A glutamate on one of the target's helices sits in the thick of this interface, with a binder lysine pairing with its charge, a threonine hydrogen bonding to it, and an isoleucine and a tyrosine lying against it. The target is a DUF6894 domain-containing protein from Rhizobium sp. BG4, and the binder is an antibody Fv. All structures and binding outcomes here are computed predictions, not measured results.

Target: MRYFFNVKSEAFDEIDKEGSDFPDVAAAHQEAVRSAREMVAELVLNDDRIDGMRYEIADEANEVVATVWFRDVLKLD

Starting Fv: VH: QVQLVQSGAEVKKPGASVKVSCKASGYTSTFYIISWVRQAPGQGLEWMGVIISEGSTNYAQKLQGRVTMTTDTSTSTAYMELRSLRSDDTAVYYCARYDKHSGTVWGQGTTVTVSS VL: DIQMTQSPSSLSASVGDRVTITCRASEDVGALLSWYQQKPGKAPKLLIYAATFLQTGVPSRFSGSGSGTDFTLTISSLQPEDFATYYCQQKRSGGTFGQGTKLEIK

Folding the sequences together gives this model.
Amino acid sequence: MRYFFNVKSEAFDEIDKEGSDFPDVAAAHQEAVRSAREMVAELVLNDDRIDGMRYEIADEANEVVATVWFRDVLKLD
Amino acid sequence: QVQLVQSGAEVKKPGASVKVSCKASGYTSTFYIISWVRQAPGQGLEWMGVIISEGSTNYAQKLQGRVTMTTDTSTSTAYMELRSLRSDDTAVYYCARYDKHSGTVWGQGTTVTVSS
Amino acid sequence: DIQMTQSPSSLSASVGDRVTITCRASEDVGALLSWYQQKPGKAPKLLIYAATFLQTGVPSRFSGSGSGTDFTLTISSLQPEDFATYYCQQKRSGGTFGQGTKLEIK
């Protein structure tokens, strides 16, 4: 099944136009956690909070089936 | 494969500006994180800043007021402009871009020489 | 700015050796610490992100540990291609790099 990893925050909303295929939501969620961890590590926080940043995982019907909060994927403090 | 190709070497006088480009190919994601890092001859790496989608930027404190990072999404190109150049700005300038499939990819570097 | 201090500044080692390089932050950076490898005339290459996570395509002989202020990069069995300069970078506030550790063949 195809899932879309949309990046959401207060500052921006980036839609995943391509999507990626996974056997189920659990597999998509696991990849979203891995990807979010890399992204948090690349953002260079400059003391800024990322509390509102998240993946919203959508299915082909554009229904959000899972949410991964960036603040939860790494220990920031 | 994803690649970043940077503009060619530059020679500048003190007080001038330089604008280095970093063109991406092979990327499919519209979300991006692009960092700029420089390295003076014989020295370590120095972080300059980062730009993310929609143009949000975070610059190194020592460069605030002298640096501007931008993107042109229609050409998949990032730019770093450094103004009021000084001799200690002589360095190789690198761009790096996060790609969700390949991880972080680096450009080949752009040598900027500032001399009178 | 958060200062990053690497130790040692240089070391000599032989193929097959276990090598450790340390990095200390002047303030708590949580897990927001990356390790890079750089060979002469080349761009840096990311090895470890978020203190402990191995970047895709990086050999498993590389590992990272630590959080807060004290971090370690370990190469479990040195290979000929591992002779390079290694940098840490904190990403908590700004993106300060350590001064580098040059790893030379003995």

Numbering runs sequentially along each chain. Binder residues are marked VH or VL, and unmarked ones, like that glutamate, E42, are the target's. Each step edits the baseline, the best design so far.

What does VL G30→W do in CDR-L1, where the glycine only grazes K75 and D77? The calculation favors it, and it becomes the baseline. The tryptophan lies against L76 and D77, probably covering surface that glycine cannot reach. Elsewhere, VH Y98 gains hydrogen bonds to S35.

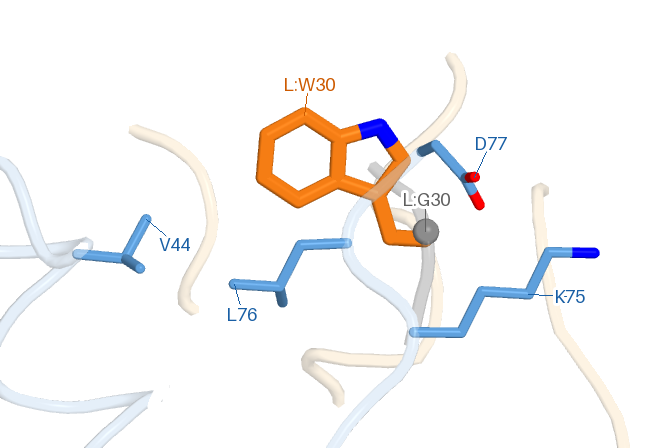
VL G30→W near V44, K75, L76 and D77, with the old side chain gray, the new one orange and target residues blue. Each close-up shows one of several predicted models, with close polar atoms joined by dashes; some don't hold up in repeat predictions, and the text doesn't count them.

How about VH T30→H + VL S93→W, replacing a hydrogen bond donor to E14 and a serine that brushes L45? The pair ranks lower and is dropped. The histidine bonds to E14 through its backbone, the tryptophan finds no lasting partner, and VL K91 stops packing against E42. The added bulk seems to buy nothing.

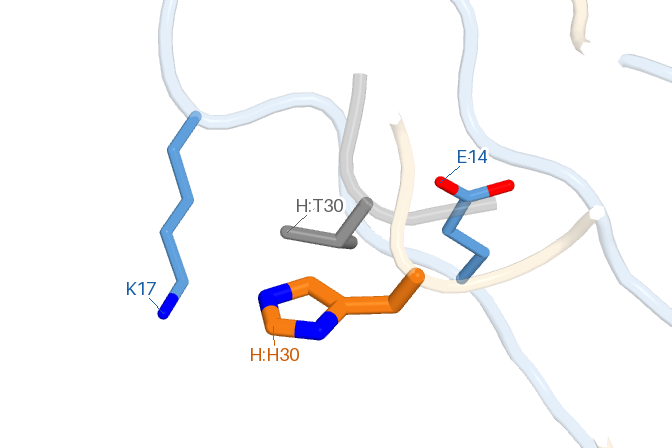
VH T30→H with E14 and K17.

What happens with VL L32→Y, at a leucine nestled against A41, V44 and L76? By the model, this design is far less likely to bind, so leucine stays. The tyrosine meets V40 and L74 instead, while VL W30 loses L76 and D77 and VL A50 loses L74. The ring is probably too big for this spot and displaces its neighbors.

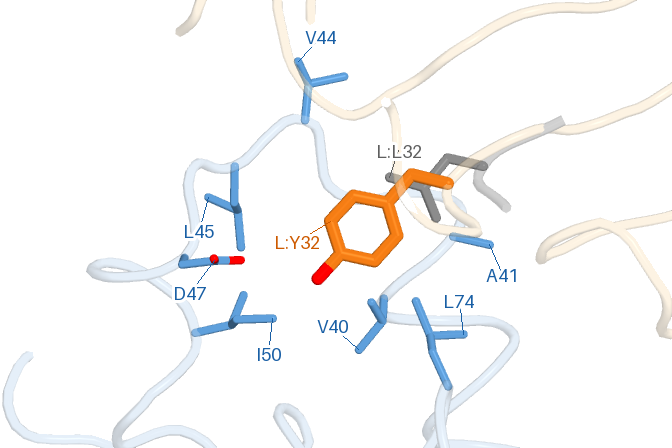
VL L32→Y among V40, A41, V44, L45, D47, I50 and L74.

What of VH T104→P + VL A31→S, whose old side chains only skim E38 and K75 in this baseline? The predicted effect is positive, and both carry forward. Neither new residue holds a steady contact, but CDR-H3 rearranges: VH K100 bonds to S20 and the VH H101 backbone to R34, while VH Y98 lets go of S35 and M39. Proline may reshape the loop, though neither edit is tested alone.

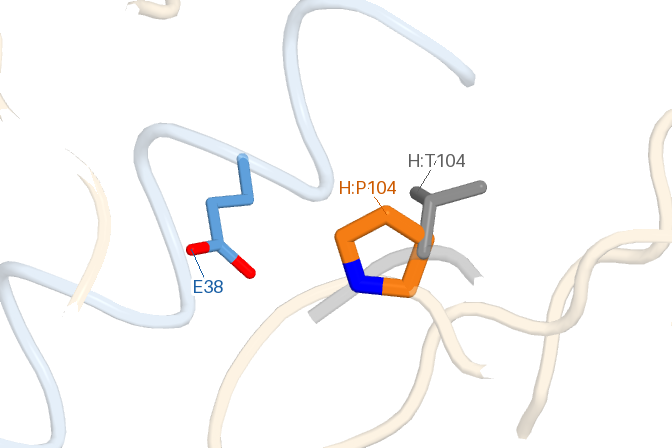
VH T104→P beside E38.

How does VH Y27→R + VH H101→N + VL A50→M fare? The tyrosine rests on E18, the histidine's backbone bonds to R34, and the alanine touches L74. The trio comes out behind in the prediction and is set aside. Arginine adds a salt bridge to E18 and bonds to G19 and S20, and methionine reaches R37. But asparagine holds nothing, VH K100 loses S20, VL W30 loses D77 and VL L32 loses L76. Those losses may outweigh the gains.

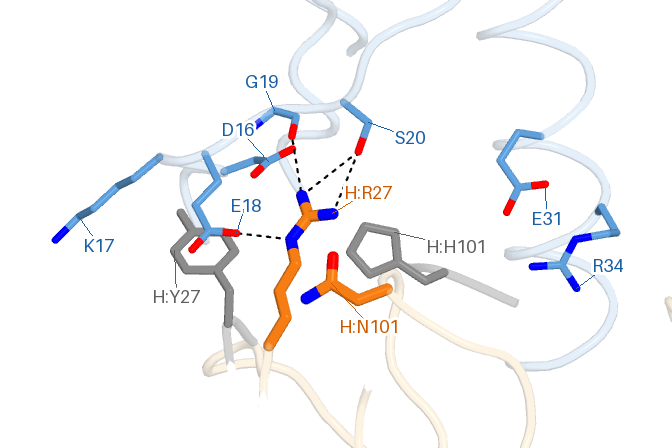
VH Y27→R + VH H101→N near D16, K17, E18, G19, S20, E31 and R34.

And VH E54→F + VL R92→P, where the glutamate has no steady partner and the arginine just reaches V44? The calculation strongly disfavors them, and the baseline stands. Phenylalanine rests against F12 and proline grazes L45, but VH F31 leaves V7, VH S35 loses its bond to E42, and VH K100 its salt bridge to D16. Either edit could be shifting the fit.

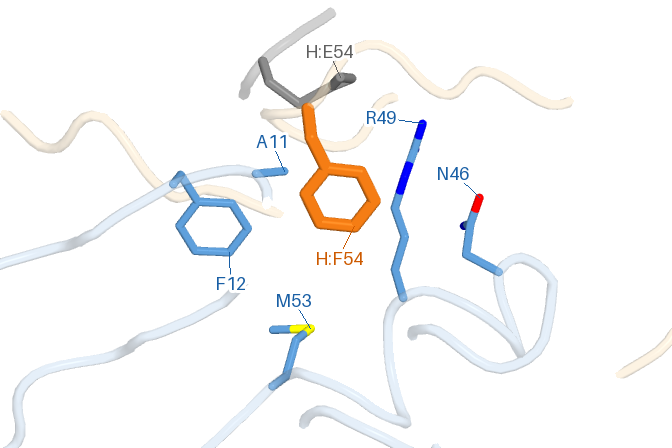
VH E54→F near A11, F12, N46, R49 and M53, with the old binder laid onto the new pose.

What does VH T30→A show about the threonine's hydrogen bond to E14? The ranking hardly moves, and threonine is kept. Alanine simply rests against E14, suggesting that this bond contributes little.

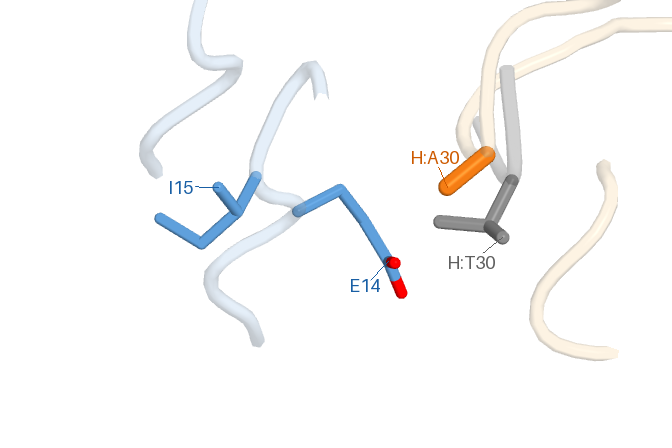
VH T30→A with E14 and I15.

What about VH Y98→F, which takes the hydroxyl off a ring that both bonds to and lies against E42? It ranks lower and is not adopted. The ring still touches E42, but the hydrogen bond is gone, as are those from VH K100 to S20 and VH H101 to R34. In this version of the loop, the hydroxyl may help hold the arrangement together.

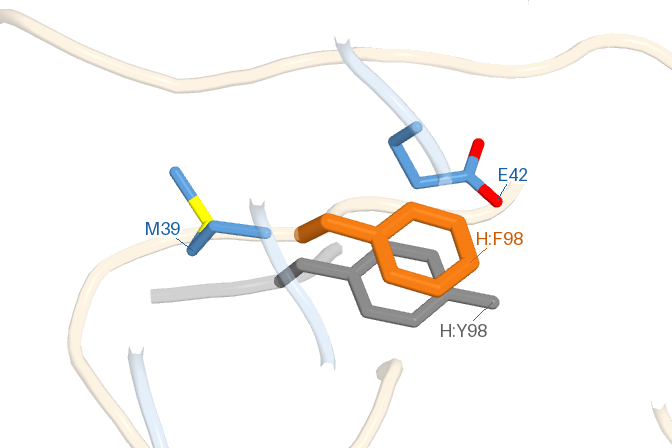
VH Y98→F with M39 and E42.

Where does VH I51→N + VH Y98→K + VH D99→P lead? Besides the tyrosine on E42, it replaces residues in faint contact with N46 and with S35 and M39, respectively. The predicted effect is strongly negative, and all are discarded. The model cannot place this binder reliably, so contacts offer no explanation. Losing the ring or constraining the CDR-H3 backbone could be responsible.

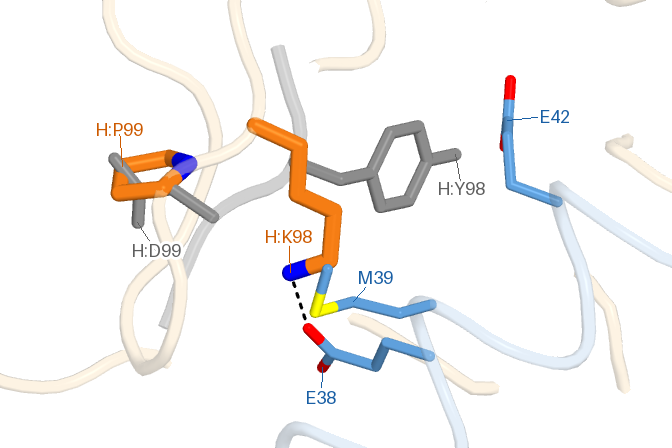
VH Y98→K + VH D99→P near E38, M39 and E42.

What comes of VH S29→F + VH I33→S + VL G94→E? The serine has no regular contact, the isoleucine presses on M39, E42 and L43, and the glycine skims L45. This set falls far behind in the prediction and is left out, again with no trustworthy binding geometry. Removing the isoleucine's hydrophobic contact is a plausible cause, but the edits cannot be separated.

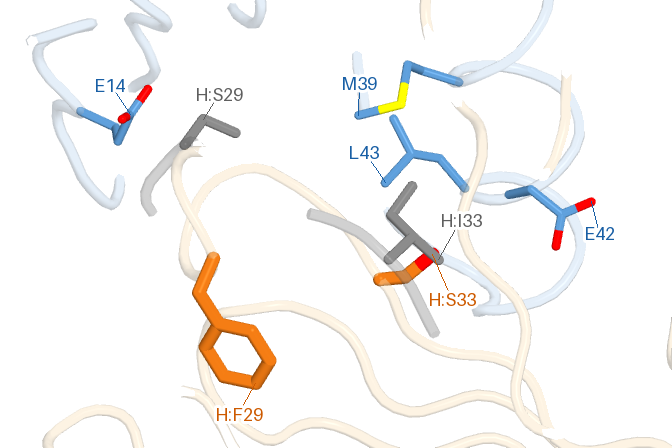
VH I33→S + VH S29→F near E14, M39, E42 and L43, with the variant laid onto the earlier design's pose.

How does CDR-H3 respond to VH Y98→F + VH K100→F + VH P104→T? The tyrosine holds E42, and the proline has no steady contact. The lysine touches F5, pairs with D16 and E18, and bonds to S20 and, by its backbone, S35. The combination comes out ahead in the prediction and becomes the baseline.

VH F100 sits against F5, E31, S35 and Y55, VH F98 moves onto E38 and M39, and the restored VH T104 bonds to E38. VH H101 takes over D16 and E18 and also touches G19. A ring plausibly suits the partly aromatic patch while histidine serves the acidic loop. Since VH Y98→F alone ranked lower, the gain appears to need one or both companions.

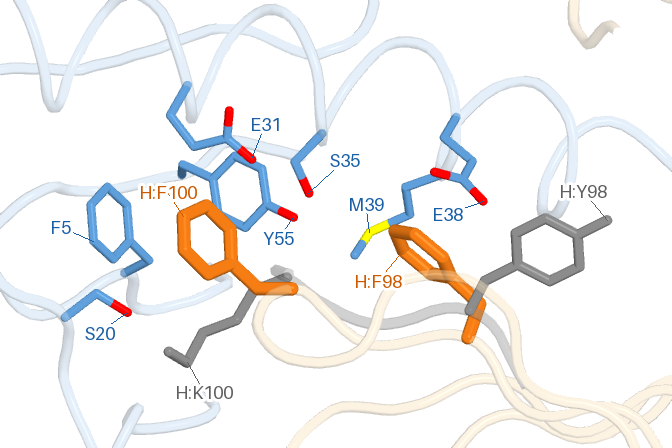
VH K100→F + VH Y98→F among F5, S20, E31, S35, E38, M39 and Y55.

What does VL L32→F, a ring with no hydroxyl, do in place of the leucine on A41, V44 and L76? It ranks far lower, and leucine remains. Phenylalanine touches only L74, VL W30 loses L76, and VH W47 and VH N58 both lose L45. That points to the ring itself as the trouble with tyrosine too.

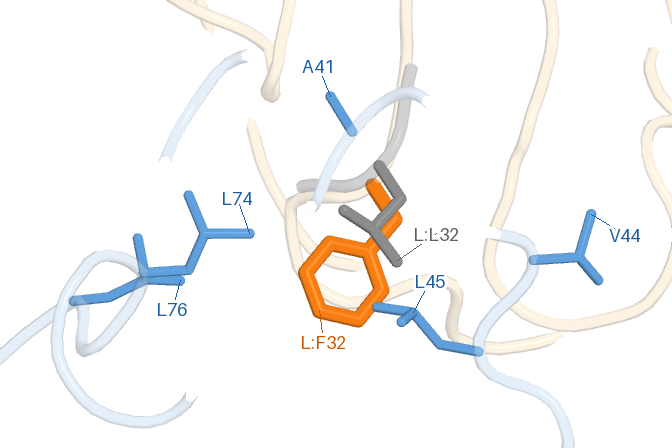
VL L32→F with A41, V44, L45, L74 and L76.

What if VL W30→G removes the side chain lying on L76 and D77? By the model, binding is less likely, so tryptophan stays. Glycine keeps no steady contact and nothing else changes notably, supporting a direct contribution from the indole.

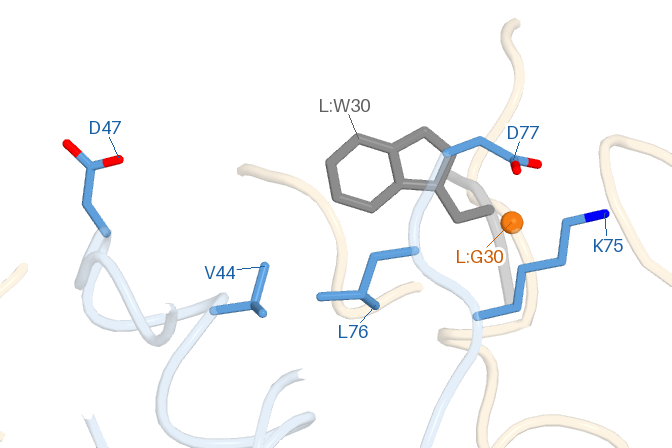
VL W30→G near V44, D47, K75, L76 and D77.

How do VH E54→I + VL L32→V compare, with the glutamate now against F12 and the leucine on A41, V44 and L76? The prediction is about level, and the baseline is unchanged. Isoleucine touches F12 and E14, while valine keeps only A41. A smaller aliphatic residue seems tolerable at VL 32, although the isoleucine could be masking a cost.

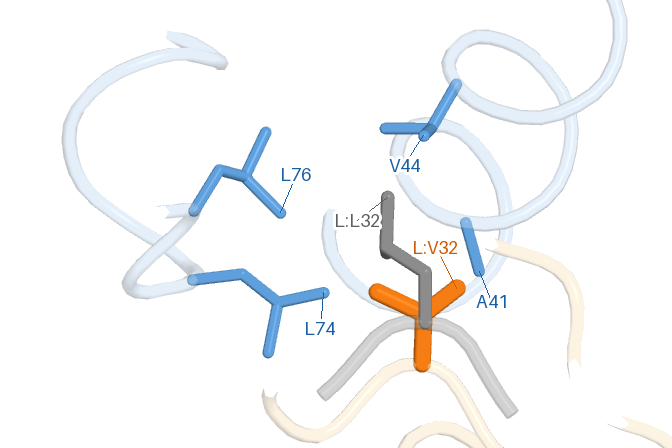
VL L32→V with A41, V44, L74 and L76.

What follows from VH F100→M + VL S31→K + VL L32→Y? The phenylalanine contacts F5, E31, S35 and Y55, the serine brushes L74 and K75, and the leucine sits on A41, V44 and L76. The calculation heavily disfavors the set, and none is kept. Lysine forms a salt bridge with D77, but methionine reaches only F5 and D16, tyrosine meets only L74, and VH W47 and VH N58 lose L45. Given its earlier result, tyrosine could explain much of the drop.

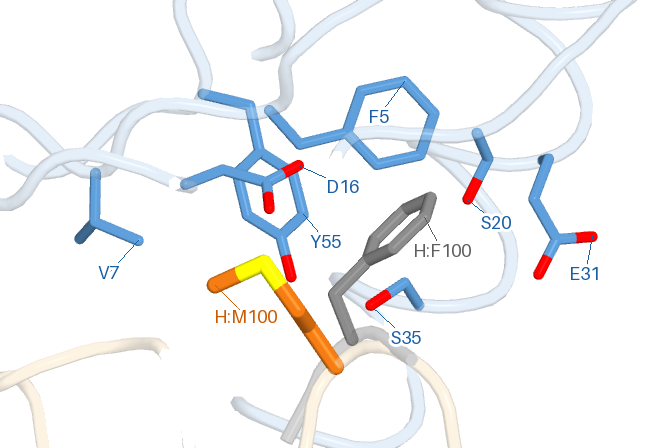
VH F100→M among F5, V7, D16, S20, E31, S35 and Y55.

The best design overall carries VH Y98→F + VH K100→F + VL G30→W + VL A31→S. It ranks far above the start, with a confidently predicted interface.

Final Fv: VH: QVQLVQSGAEVKKPGASVKVSCKASGYTSTFYIISWVRQAPGQGLEWMGVIISEGSTNYAQKLQGRVTMTTDTSTSTAYMELRSLRSDDTAVYYCARFDFHSGTVWGQGTTVTVSS VL: DIQMTQSPSSLSASVGDRVTITCRASEDVWSLLSWYQQKPGKAPKLLIYAATFLQTGVPSRFSGSGSGTDFTLTISSLQPEDFATYYCQQKRSGGTFGQGTKLEIK

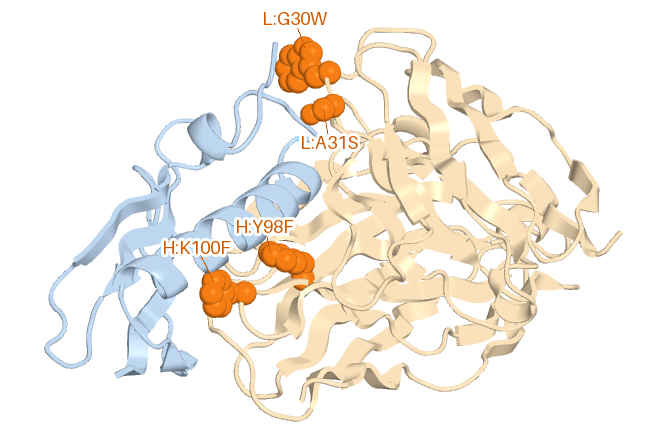
The final complex, with the target pale blue, the binder pale orange and side chains that differ from the start as orange spheres.

For this target, the predictions favor tryptophan at VL 30 over L76 and D77, and a compact aliphatic side chain, such as leucine, at VL 32. In CDR-H3 they favor a package: phenylalanines at VH 98 on E38 and M39 and at VH 100 by F5 and Y55, with VH H101 bonding to D16 and S20 and VH T104 to E38. The best model also keeps VL K91 paired with E42, hydrophobic VH F31 and VH I33 on the surface spanning F12, M39 and L43, and VH W47 against L45, though none of these is tested alone.

Above all, the predictions argue against an aromatic ring at VL 32. They also discourage dropping the VH Y98 hydroxyl in isolation, and adding salt bridges at the rim while established packing comes apart.